The target is subunit F of the V-type H+-transporting A1A0 ATP synthase from Thermoproteaceae.

Target sequence: MSIVLGDKYTVDLFKLMGFNGRSFNNAKELYEYLLKNLHIYNVFFISSNYAKEMRKELDELRMRNPNKVFVEVPSVMENMEREVNYLQLVRQVLGG

Starting binder: PSPKEKIKAELKRRAETLLKLLEVLKDAVAKGLTAEQKFQRVKAAAKKLVPDESARANILEVIRELVQMPDEKLLKEIAKHEKNARLLLN

All structures and outcomes here are computed predictions, not laboratory measurements.

The binder's L66, on helix 3, rests against target L16. Is predicted binding preserved, improved, or reduced following L66W? Preserved, so the starting binder remains the current lead. Tryptophan also rests on target L16 and finds no new partner, while binder N58 loses its hydrogen bond to the backbone of target F19.

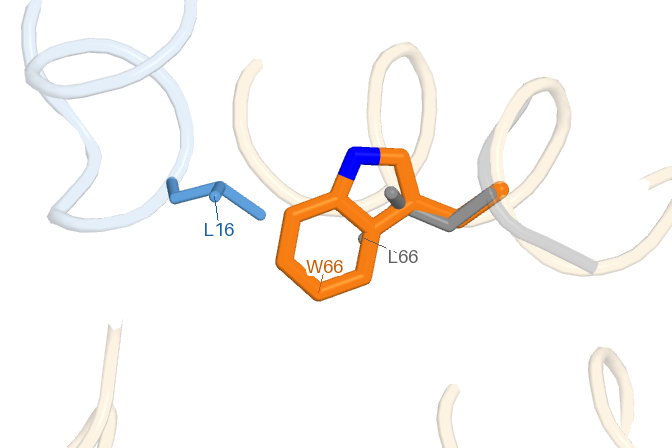
L66W beside target L16, with the old side chain gray, the new one orange and target residues blue. Throughout, dashed lines are the polar contacts of just the one model drawn; the description keeps to bonds found in a majority of the models.

Binder I59 contacts target L16 and G18 and shares a backbone hydrogen bond with target K15, which also forms a salt bridge with binder E61. How would you describe the impact of I59L plus E61I on modelled binding? Negligible, most likely, and neither is kept. Leucine retains the backbone bond, but the salt bridge and two hydrogen bonds from binder N58 disappear. New helix 1 contacts with target F14 and M17 may compensate.

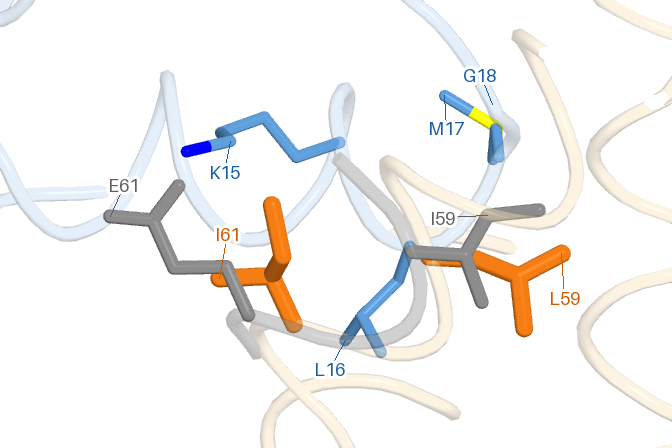
I59L and E61I with target K15, L16, M17 and G18.

On helix 4, binder N84 only grazes target L13, Y86 and L87. True or false: the N84L variant is predicted to outperform the current lead in binding the target. False, the two would tie, and the lead stands. Leucine settles against target L13 and V76, apparently adding too little to matter.

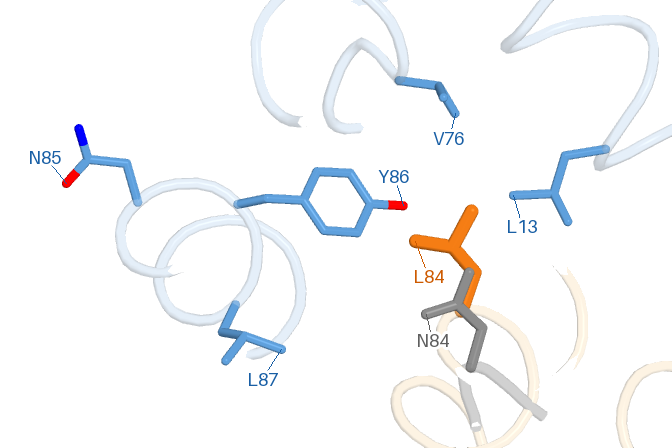
N84L among target L13, V76, Y86 and L87.

Binder A55, on helix 3, lies against G18 in a target loop. Does A55T preserve, improve, or reduce expected binding? It preserves it, and alanine stays. Threonine touches the same glycine and nothing more, suggesting room for a slightly larger side chain but no reward.

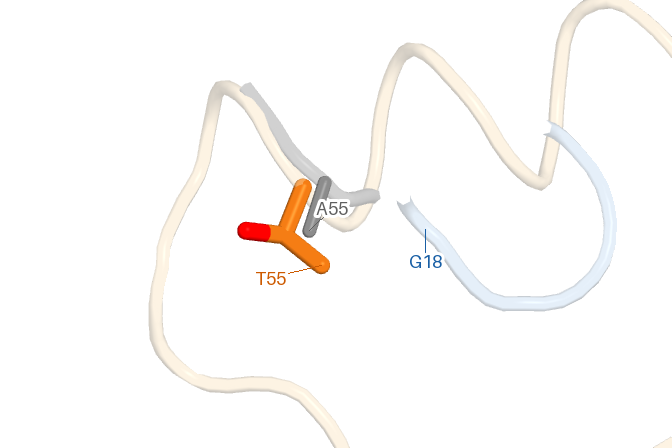
A55T next to target G18.

Binder N58 touches target K15 and F19 and hydrogen-bonds to target N20 and the F19 backbone. Binder E65 forms a salt bridge with target K8 but sits near the like-charged target D12. What impact would N58R with E65S have on computed binding? A negligible one, most likely, so the lead is unchanged. The binder shifts, arginine bonds to the backbone of target G18, and serine has no steady partner. Losing an attraction and a repulsion together may roughly balance.

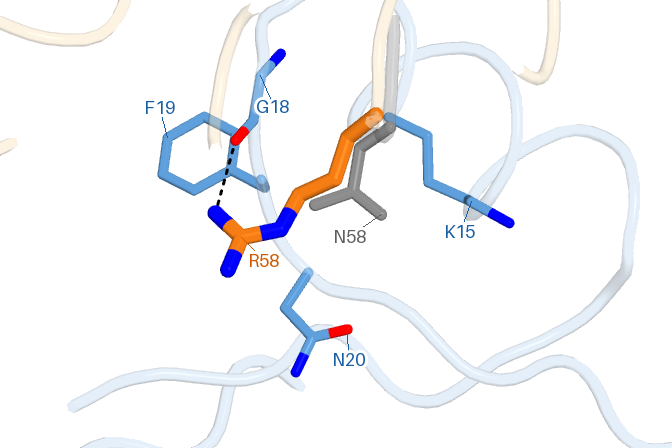
N58R with target K15, G18, F19 and N20.

Binder V29, on helix 1, has no lasting target contact, V62 meets target D12, K15 and L16, and binder N84 only brushes the surface. True or false: V29I, V62I and N84F together would beat the current lead in predicted binding. False, they would tie, and none is adopted. Binder I29 still lacks a partner, I62 keeps the same neighbours, and F84 reaches target L13, M17, L87 and V90. The contacts do not explain why this added packing brings no gain.

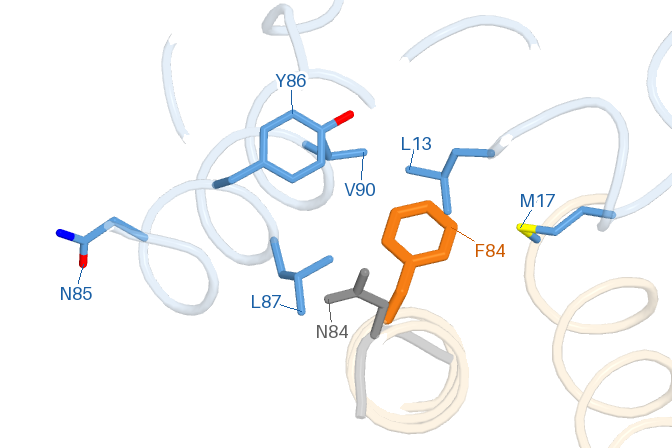
N84F among target L13, M17, L87 and V90.

On helix 1, binder I7 leans on target F45 and L94, while binder N58 and I59 hold the target's K15 to N20 stretch. Is modelled binding preserved, improved, or reduced following I7E, N58D and I59Y? Greatly reduced, and all are dropped. No reliable bound arrangement emerges. A charge in a hydrophobic patch or a bulky ring at binder position 59 could be responsible, but this step cannot separate the mutations.

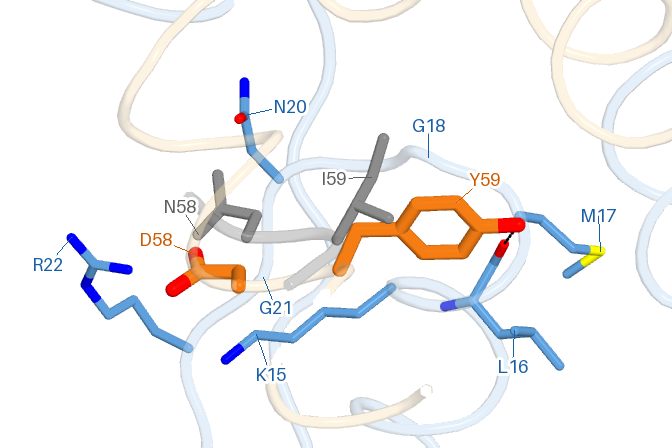
N58D and I59Y with target K15, L16, G18 and N20.

Binder I59 sits over target L16 and G18, and binder L88, on helix 4, touches target M17 and L87. How would you describe the predicted effect of I59L plus L88I? Negligible, most likely, leaving the lead as it is. Leucine keeps target L16 and the backbone bond to K15, and isoleucine keeps target M17. Exchanging these isomers seems to preserve the packing that matters.

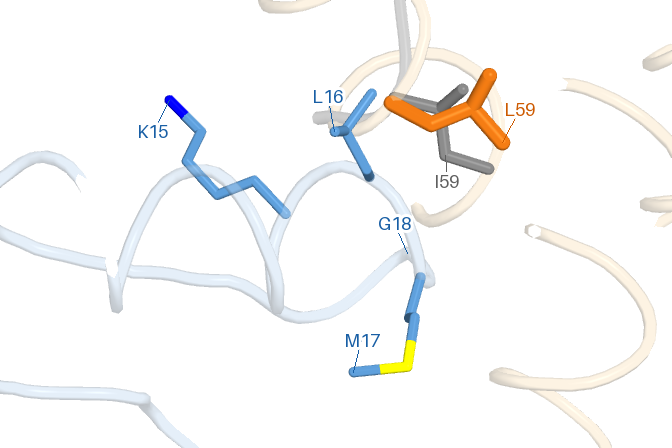
I59L beside target K15, L16, M17 and G18.

Binder L18, on helix 1, touches target L16; binder N58 bonds to target F19 and N20, and binder N84 skims target L13. True or false: combining L18F, N58R and N84F is expected to outperform the current lead. False, it would underperform, and it is set aside. Both rings find hydrophobic partners, including target M17, and arginine bonds to the backbone of target G18. However, binder I59 loses its backbone bond to target K15 and binder H81 leaves target L16, so the combined bulk may disturb the central fit.

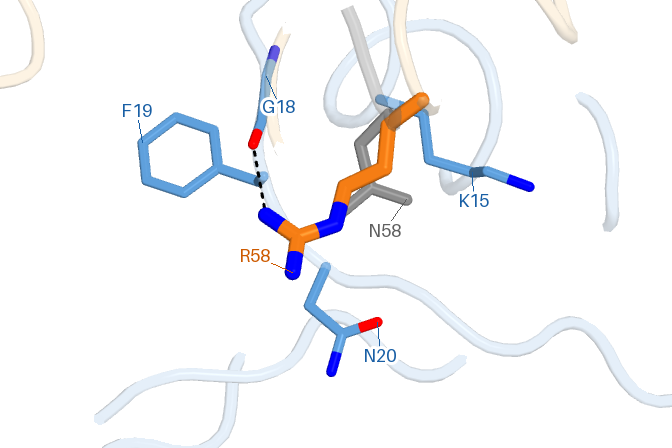
N58R alongside target K15, G18, F19 and N20.

Binder I59 lies backbone to backbone with target K15, whereas binder N84 hardly reaches target L13, Y86 and L87. Do I59W and N84T preserve, improve, or reduce computed binding? They reduce it sharply and are discarded. The binder cannot be placed with confidence. Since leucine is tolerated at position 59, tryptophan's size is a plausible cause, though threonine may contribute.

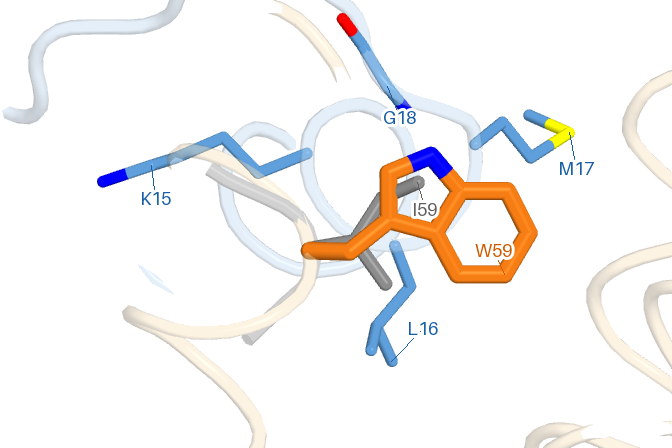
I59W with target K15, L16, M17 and G18.

Binder L18 and H81, the latter on helix 4, both contact target L16, and binder N58 bonds to target F19 and N20. What is the impact of L18F, N58R and H81I on predicted binding? Strongly negative, most likely, so the lead holds. Phenylalanine and isoleucine still reach target L16, and arginine bonds to the target loop's backbone. Yet the binder shifts, and its R14 and I59 lose their bonds to the backbone of target M17 and K15, respectively. Both variants pairing L18F with N58R lose that K15 bond, hinting at crowding.

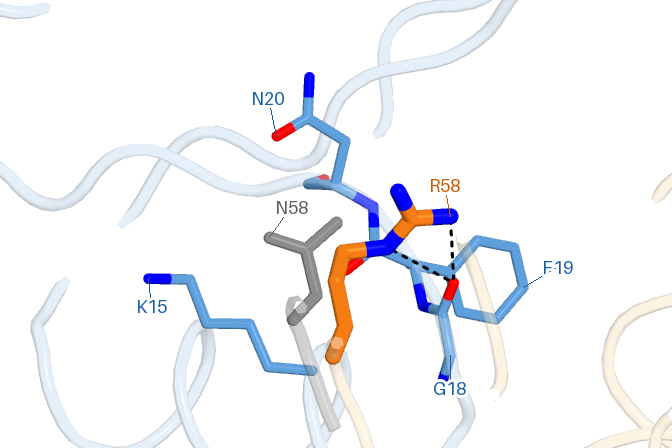
N58R near target K15, G18, F19 and N20.

Binder K80, on helix 4, makes no stable contact with the target. True or false: the K80I variant would outperform the current lead in modelled binding. True, it would, and it becomes the current lead. Isoleucine nestles against target M80 and the binder shifts: its E77 bonds to target Y9, its L11 and L18 reach target F14 and M17, and its N58 loses the bond to target N20. A hydrophobic side chain probably suits the methionine better than charged lysine does.

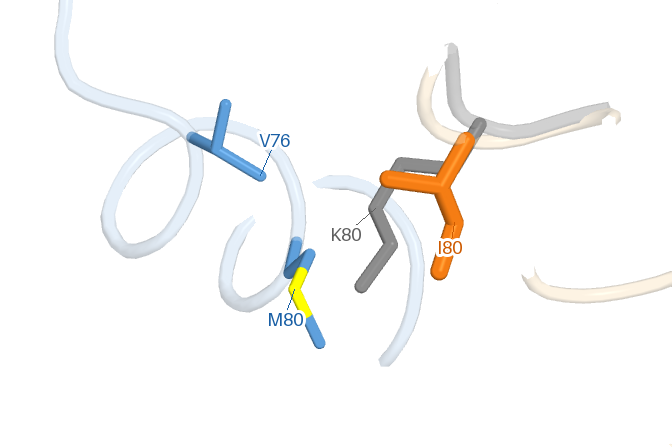
K80I with target V76 and M80, the old binder overlaid on the new pose.

Binder I59 now contacts target L16, M17 and G18 and retains its backbone bond to K15. Is expected binding preserved, improved, or reduced following I59Y alone? Greatly reduced, so isoleucine stays. Tyrosine touches target L16 and M17, but the binder moves, losing the backbone bond, some helix 1 packing and a salt bridge from its K83 to target E83. A large ring probably prevents the close approach that isoleucine and leucine allow.

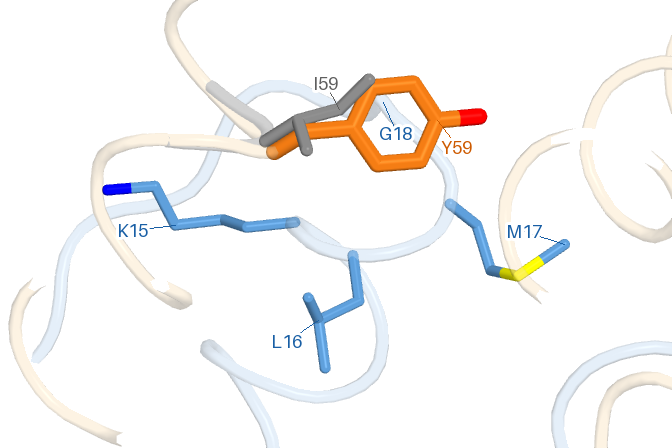
I59Y with target K15, L16, M17 and G18, the old binder overlaid on the new pose.

Binder K4, early in helix 1, has no steady partner, while binder H81 meets target D12, L13 and L16. How would you describe the impact of K4M plus H81F on computed binding? Positive, most likely, and both join the current lead. Methionine reaches V71 on a target strand, and phenylalanine keeps histidine's neighbours while adding target Y9. Both extend hydrophobic contact, so either or both could explain the gain.

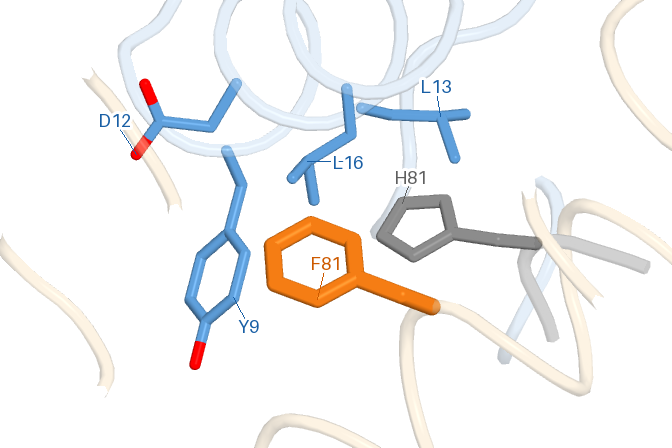
H81F among target Y9, D12, L13 and L16.

Binder L11 touches target F14 and F19. Binder R14 lies along target M17 and F19 and bonds to the backbone of M17 and G18, and binder K83 rests on target M80. True or false: L11I, R14K and K83Y together are predicted to outperform the current lead. True, and all are carried forward. Isoleucine keeps target F19, lysine keeps arginine's packing without its hydrogen bonds, and tyrosine lies against target M80 and E83, hydrogen-bonding to the latter. Binder E10 also reaches target F19. These gains may outweigh the losses, though no single mutation can be credited.

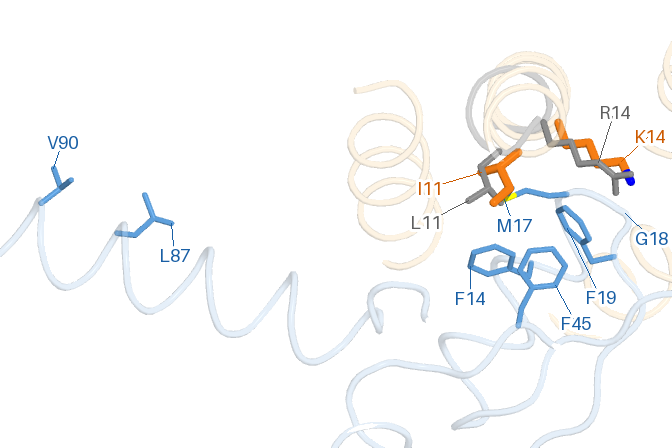
L11I and R14K with target F14, M17, G18 and F19.

Binder N84 now sits against target L13 and V76 and hydrogen-bonds to target N79. Does N84I preserve, improve, or reduce modelled binding? It reduces it steeply and is not kept. Isoleucine holds the same packing but cannot make the bond; binder I80 and F81 also lose target Y9, and binder Y83 loses target M80. Leucine is tolerated here in the starting binder, so asparagine may matter only once helix 4 is seated within reach of target N79.

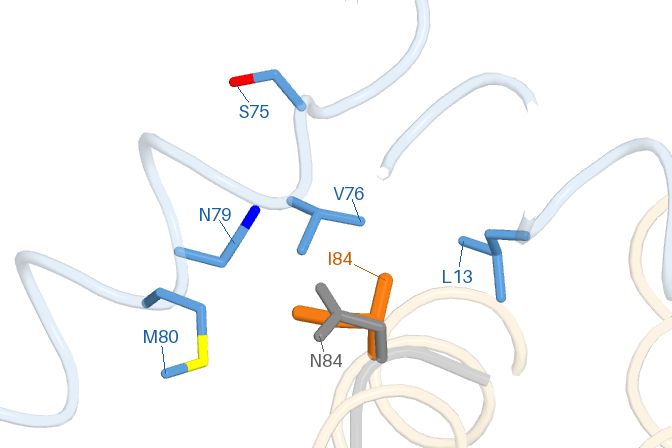
N84I with target L13, V76, N79 and M80.

Binder N84 again starts against target L13 and V76, bonded to N79. What impact would N84D have on predicted binding? A negative one, most likely, so asparagine stays. Aspartate keeps the packing and the bond, yet binder E77, I80 and F81 all lose target Y9. The bond alone thus seems insufficient, and a charge may sit poorly in this partly hydrophobic site.

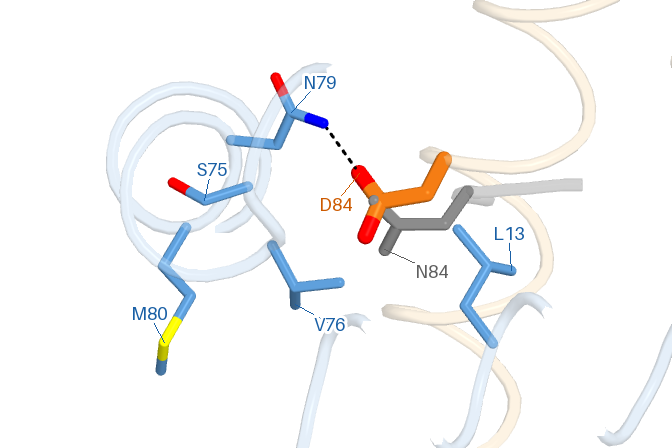
N84D with target L13, V76, N79 and M80.

The best design overall carries K4M, L11I, R14K, K80I, H81F and K83Y. It is predicted to bind far better than the start, with a confidently modelled interface.

Final binder: PSPMEKIKAEIKRKAETLLKLLEVLKDAVAKGLTAEQKFQRVKAAAKKLVPDESARANILEVIRELVQMPDEKLLKEIAIFEYNARLLLN

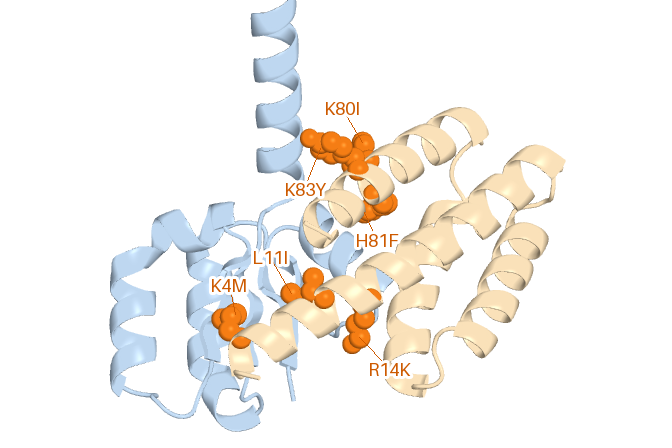
The final complex, with the target pale blue, the binder pale orange and side chains that differ from the start as orange spheres.

The predictions favor a binder that closely surrounds the target's K15 to F19 stretch. Binder positions 18, 59, 62, 63 and 66 supply aliphatic side chains around target L16, with isoleucine or leucine at 59 allowing the backbone bond to target K15. On helix 1, hydrophobic residues at 4, 7 and 11 cover target V71, F45 and F19, and position 14 can do without arginine's hydrogen bonds.

On helix 4, the favored pattern is a hydrophobic residue at 80 against target M80, aromatic rings at 81 and 83 toward target Y9 and E83 (each tested only alongside other mutations), and a neutral asparagine at 84 bonding to target N79. The salt bridges from binder 61 and 65 appear individually dispensable, and extra bulk at 55 or 66 brings no expected gain. The predictions argue against large rings at binder 59, pairing L18F with N58R, and isoleucine or aspartate at 84 once helix 4 is seated.